A minibinder against Granulosicoccus SdhE

The starting design was a 94-residue minibinder that laid its second and third helices against the N-terminal region of its target, the FAD assembly factor SdhE from Granulosicoccus.

Target sequence: MNVEAEKLSKLRWRCRRGMRELDQAMRAYLDDHYVAASADEQALFEELQDLQDPDLFKLISGKAKEARYQIILDKMSFTLASRT

Starting binder: SDEKELSRLLDDVVKAAKQGDPKKEIKAMDNPALFFLNLLGPYLKKSESDILFERVVDHVKKAAKTDSKKEIKKLRKKFFKDVNKVIKKVRARQ

Computed backbone of the complex, before any changes:
Amino acid sequence: MNVEAEKLSKLRWRCRRGMRELDQAMRAYLDDHYVAASADEQALFEELQDLQDPDLFKLISGKAKEARYQIILDKMSFTLASRT
Amino acid sequence: SDEKELSRLLDDVVKAAKQGDPKKEIKAMDNPALFFLNLLGPYLKKSESDILFERVVDHVKKAAKTDSKKEIKKLRKKFFKDVNKVIKKVRARQ
Repeated sequence: MNVEAEKLSKLRWRCRRGMRELDQAMRAYLDDHYVAASADEQALFEELQDLQDPDLFKLISGKAKEARYQIILDKMSFTLASRT
Repeated sequence: SDEKELSRLLDDVVKAAKQGDPKKEIKAMDNPALFFLNLLGPYLKKSESDILFERVVDHVKKAAKTDSKKEIKKLRKKFFKDVNKVIKKVRARQ
């Protein structure tokens, strides 16, 4: 794989956390939005991957709010809804 | 055994890598990722997960450059030596 494909592969590897809701949400964003996103938004997604699973789950499930992540969380919700 | 199953999954990634389609190779990486998650799960640190990713990618790059089963067996022996060090460290924390 080239450098860009290897980066995507690593991000995809990191999406697998072992909790179905987290795995589906992060993979949906990565597959549909990450490549086209701005560098700043890409960095925010990578920051989300660094969170501990309980903190990430609170954000993805809507139990916690964090304004700077909301653009990514909204895109996760929209993409998952459109796949049903 | 665990090594037999992981070897089968690695063979699939190497096959995808030889086809020259990055999307197929990226998708094939899902199976080793799931294998390590099932084996090590909640005890695997992010730094250790990154090491496992790099060991898989390095192995696949090298194995994709050869058709020699003898060469691939050599590469896989080194791969398992490196991976087993990580597994031992994770299990020591369980």

All structures and binding effects here were computed rather than measured, so they are at best plausible estimates.

The binder's M29, P32, A33, F36, S49 and F53 surrounded target W13. Farther out, binder D30 formed salt bridges with target R12 and R27, and binder D50 with target R14. Each variant was made from the best design up to that point, called the parent, and every substitution was in the binder.

The first variant was K46R, in helix 3. The lysine had hydrogen-bonded to the backbone of target Q49, D50 and L51, close to the positive charge of R17. The substitution was predicted to stabilize the complex, and this variant became the parent. The arginine gave up those hydrogen bonds and lay against target R17. Guanidinium groups can stack despite their like charge, which may explain the gain.

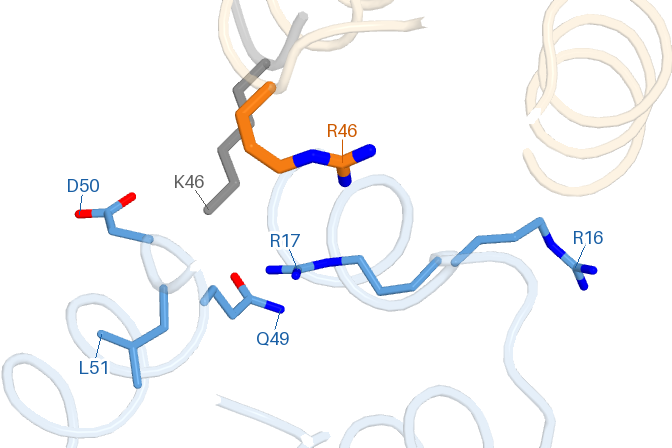
K46R beside target R16, R17, Q49, D50 and L51, with the old side chain gray, the new one orange and target residues blue. Dashes in these pictures mark polar contacts in a single prediction; the text follows the consensus of the predictions, so the two can differ.

E25D and R46M came together, changing a glutamate that touched target M1 and the arginine against target R17. The modelled interaction got weaker. The aspartate still reached M1 and the methionine contacted target R14 and R17, but binder E54 lost its salt bridge to target K10. Either substitution could have been responsible.

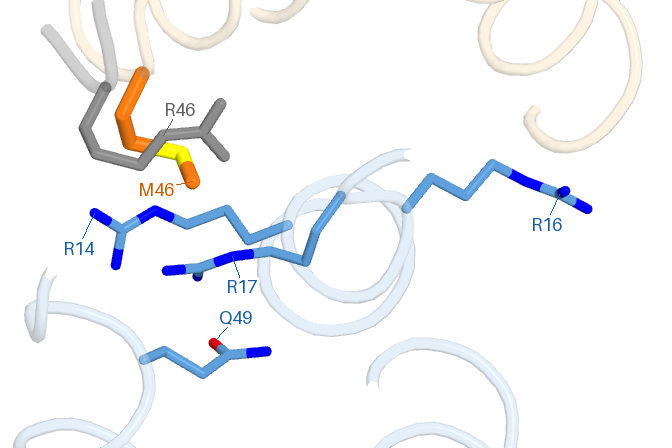
R46M with target R14, R16, R17 and Q49.

M29N replaced a helix 2 methionine that rested on target W13. The calculation strongly disfavored it. The asparagine hydrogen-bonded to target S9 and no longer touched the indole, suggesting that a polar contact was a poor exchange for nonpolar cover of the ring.

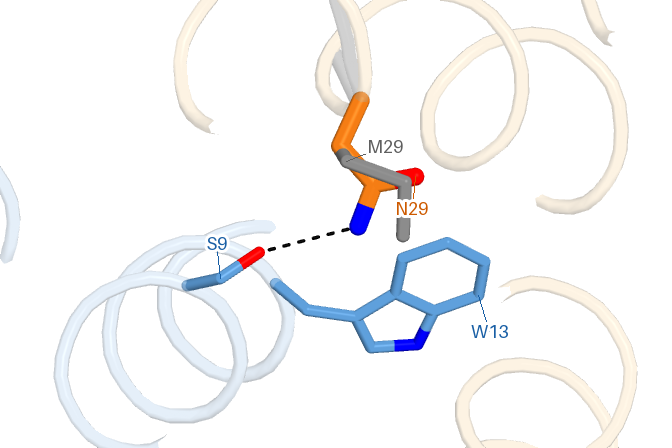
M29N near target S9 and W13.

L52A trimmed a helix 3 leucine that only grazed target W13. This variant was predicted to bind worse. The alanine was equally peripheral, but binder P22 and E25 gained contacts near the target's N terminus, while binder I26 left target S9 and binder F53 left target E6. The leucine may have helped position the helices, though its own target contact explained little.

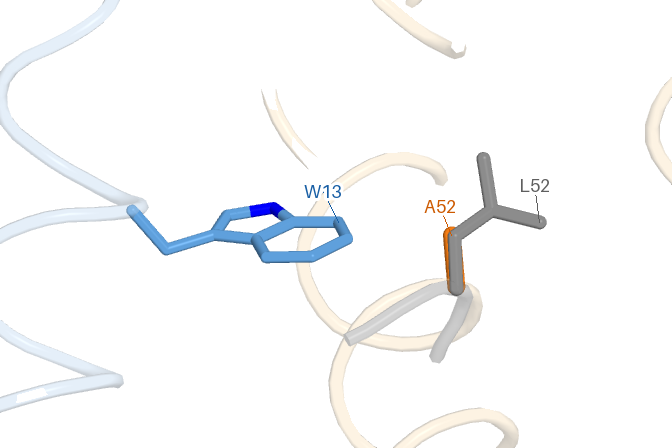
L52A and target W13.

M29E put a negative charge in place of the methionine lying on target W13. It was predicted to impair binding severely. No reliable arrangement of the complex emerged, so there were no new contacts to interpret. The cost of partly burying a carboxylate is one possible cause.

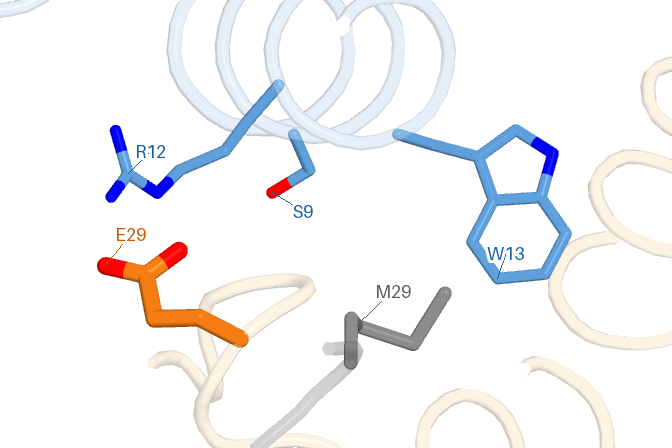
M29E with target S9, R12 and W13.

The next variant combined I26F with R46Q. The isoleucine had touched target M1, A5 and S9, and the arginine target R17. The pair was predicted to destabilize the complex. The phenylalanine lay farther along the target helix, on L8, S9 and R12, and the glutamine met target R14 instead of R17. The bulkier ring, the lost arginine pairing or both may have mattered.

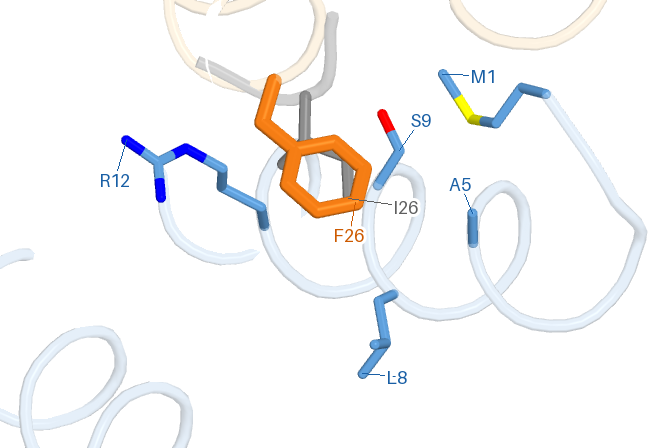
I26F among target M1, A5, L8, S9 and R12.

P22A changed a helix 2 proline that scarcely reached target A5. Predicted binding was essentially unchanged, and the parent was kept. The alanine was just as marginal, as one might expect at the edge of an interface.

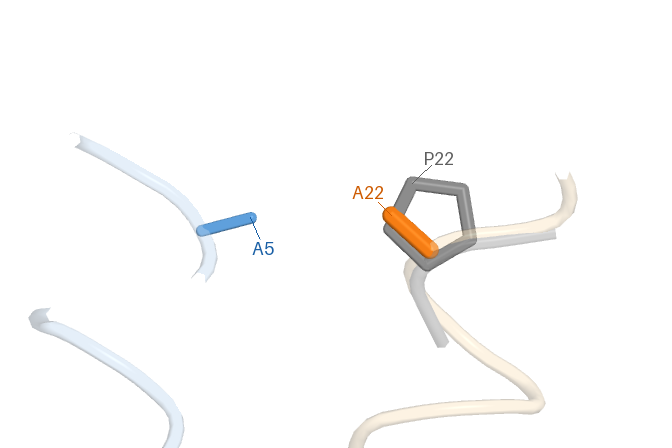
P22A near target A5.

F53I removed an aromatic ring that spanned target E6, S9, K10 and W13. The modelled interaction became much weaker. Isoleucine retained only K10 and W13, and binder M29 and P32 also came off the tryptophan. The phenyl ring probably both filled this surface and supported the surrounding cluster.

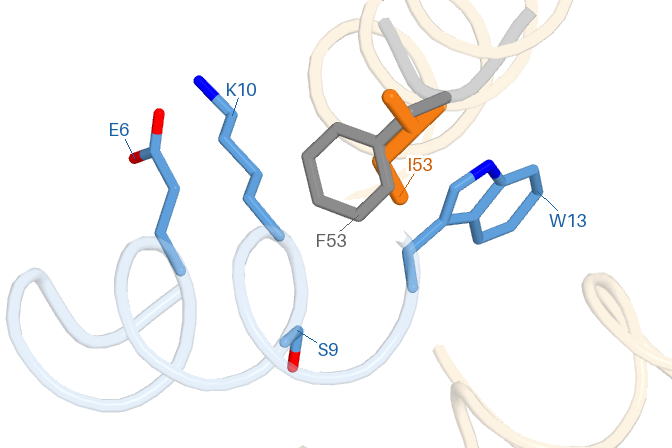
F53I with target E6, S9, K10 and W13.

P32T and L34A were made together in helix 2, where the proline sat against target W13 and the leucine merely brushed target R16. The calculation favored this variant, which became the parent with K46R retained. Both new residues kept much the same contacts as the old ones. Elsewhere, binder E25 gained target A5 and a hydrogen bond to the backbone of target N2, while binder I26 traded target S9 for L8. Removing a proline may have relaxed the helix, but neither substitution was tested alone.

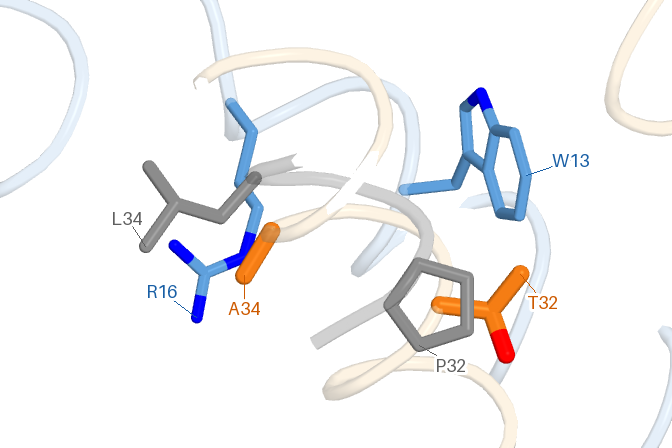
P32T and L34A with target W13 and R16.

L37Q was paired with the reversion R46K. The leucine had lain on target R16 and G18, and the arginine on target R17. The calculation showed no clear preference, so the parent stayed. The glutamine hydrogen-bonded to target R16 and D23, and the lysine to the backbone of target D50. Since arginine had earlier been favored at position 46, the glutamine may have offset its loss.

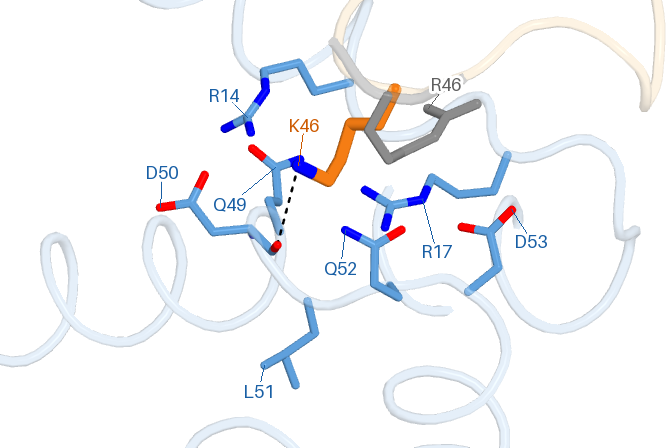
R46K with target R14, R17, Q49, D50, L51, Q52 and D53.

A33M and L52F enlarged an alanine directly against target W13 and a leucine at its fringe. The variant was predicted to bind far worse. The methionine touched W13, but binder M29 and T32 lost the ring, and binder D30 lost the salt bridge it made to target R16 in this parent. The phenylalanine found no consistent target contact. Crowding at position 33 seems likely, although L52F may have contributed.

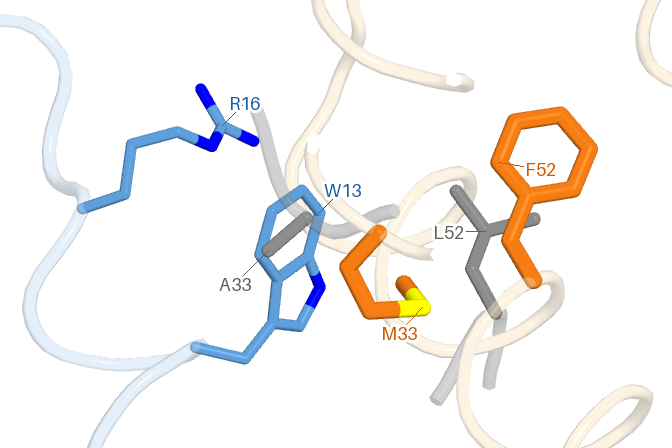
A33M and L52F near target W13 and R16.

M29T came with D30Y. In the parent, the methionine contacted target M1, S9 and W13, while the aspartate touched target R12 and formed salt bridges with R16 and R27. Together the substitutions were predicted to destabilize the complex greatly. Threonine kept only W13. Tyrosine lay against the same arginines and hydrogen-bonded to R16, but could not balance their charge. Reduced packing and lost charge pairing were both plausible causes.

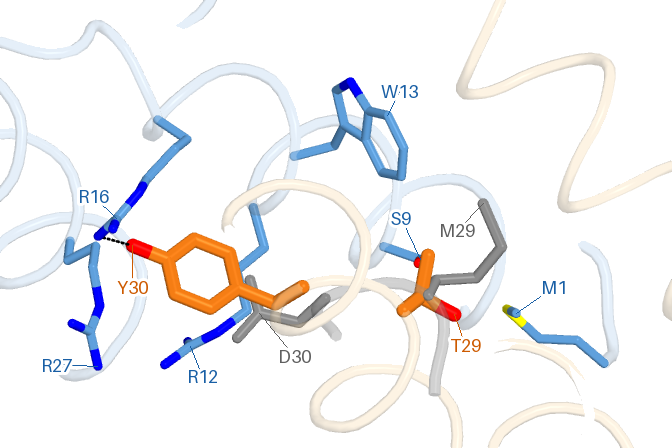
D30Y and M29T with target M1, S9, R12, W13, R16 and R27.

I26V and L37E altered an isoleucine on target A5 and L8 and the leucine on target R16 and G18. The modelled interaction was about as strong as before, and neither was carried forward. Valine kept only A5, while glutamate formed a salt bridge with R16 but approached the negative charge of target D23. Gains and losses may have cancelled.

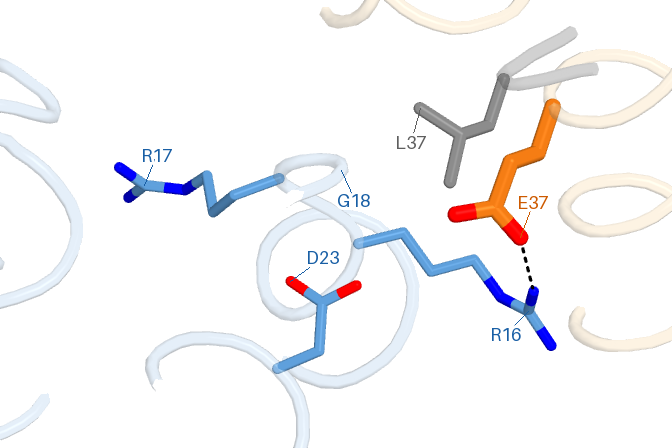
L37E beside target R16, R17, G18 and D23.

L52E and V56Y changed two helix 3 residues that hardly met target W13. This combination was disfavored by the calculation. The tyrosine reached the indole and the glutamate remained peripheral, but binder M29 and T32 lost contact with W13. The new ring may have displaced existing packing, or the loss of leucine may again have been costly.

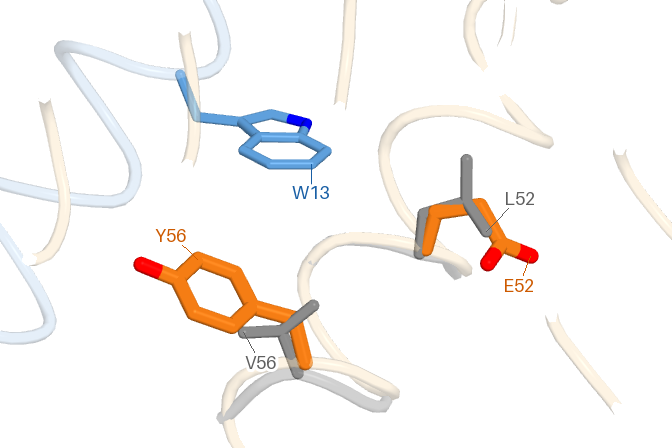
V56Y and L52E with target W13.

D50E and F53Y were both conservative substitutions. The aspartate had paired with target R14, and the phenylalanine had covered target S9, K10 and W13. Predicted binding was much worse. Glutamate preserved the salt bridge, and tyrosine kept K10 and W13, losing S9 but hydrogen-bonding to the backbone of target E6. Binder V57 lost target E6 and binder K61 lost target M1. These modest shifts did not fully explain so large an effect, though they hint at a tight geometric fit along helix 3.

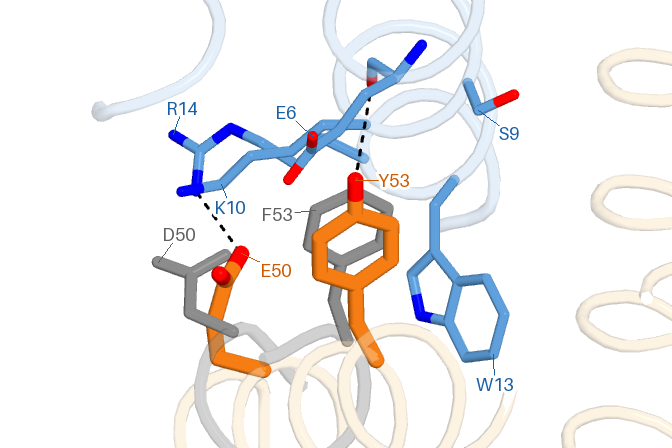
F53Y and D50E with target E6, S9, K10, W13 and R14.

E25L replaced a glutamate that touched target M1 and A5 and hydrogen-bonded to the backbone of N2. It made little difference to predicted binding and was not retained. The leucine contacted only M1, and binder E54 regained its salt bridge to target K10. The hydrogen bond near the target's terminus was apparently dispensable.

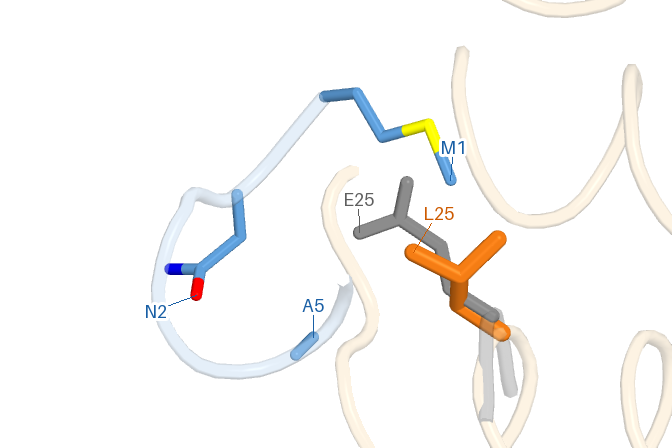
E25L near target M1, N2 and A5.

E25L then appeared with A33E, changing that same glutamate along with the alanine against target W13. The pair was predicted to impair binding sharply. The leucine touched target M1 and A5, and the new glutamate sat on W13, while binder D30 lost target R12 and its salt bridge to R16. Because E25L alone had been neutral, A33E was the likely cause, perhaps by forcing bulk and charge into a tight space.

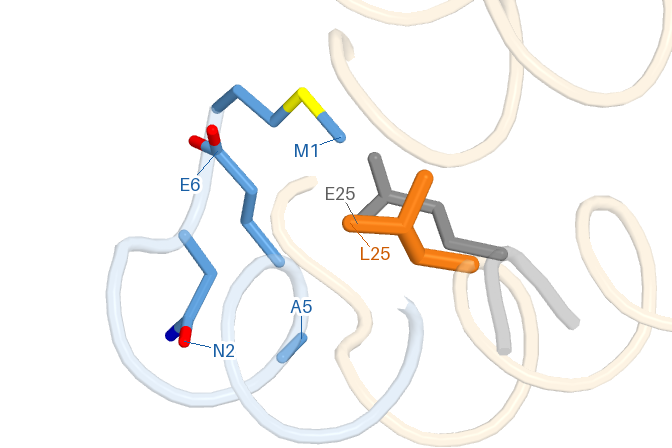
E25L with target M1, N2, A5 and E6.

D50W exchanged the aspartate paired with target R14 for a large aromatic residue. It was heavily disfavored by the calculation. The tryptophan leaned on target K10 and the salt bridge disappeared. Lost charge pairing probably mattered, and size may have too, since the earlier variant containing D50E had kept the bridge and still fared poorly.

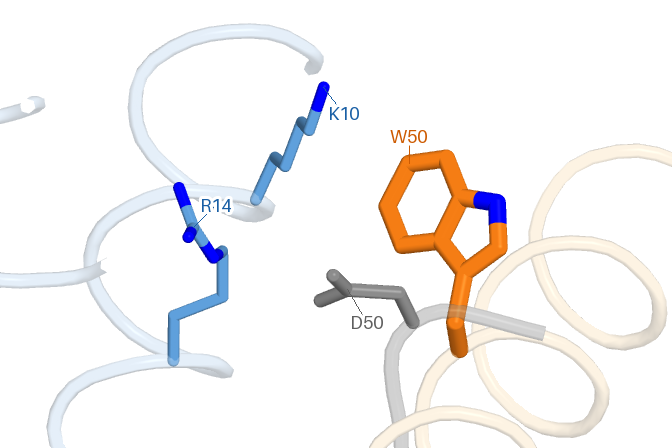
D50W near target K10 and R14.

The best design overall was the variant that added P32T and L34A to K46R. It was predicted to bind better than the starting design, and its interface was modelled with confidence.

Final binder: SDEKELSRLLDDVVKAAKQGDPKKEIKAMDNTAAFFLNLLGPYLKRSESDILFERVVDHVKKAAKTDSKKEIKKLRKKFFKDVNKVIKKVRARQ

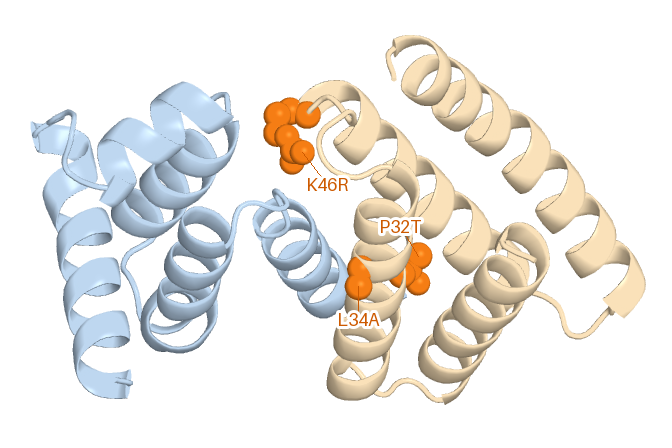
The whole final complex, with the target pale blue, the binder pale orange and the substituted side chains T32, A34 and R46 as orange spheres.

The predictions favor a binder that closely encloses target W13, here with M29, T32, A33, F36 and F53 and hydrogen bonds from S49, although F36 and S49 were never varied. The clearest preferences are a long nonpolar methionine at position 29 and phenylalanine at 53, and position 33 appears to need a small side chain. Around this core they favor aspartate at 50, facing target R14, and probably at 30, facing target R16 and R27. Arginine at 46, leucine at 52 and the combination of T32 with A34 are also preferred, whereas binder positions 22, 25 and 37 seem more tolerant. The changes to avoid, by these predictions, are polar residues at 29, bulk or charge at 33, aromatic replacements for the aspartates, and added contacts that come at the expense of the packing around target W13.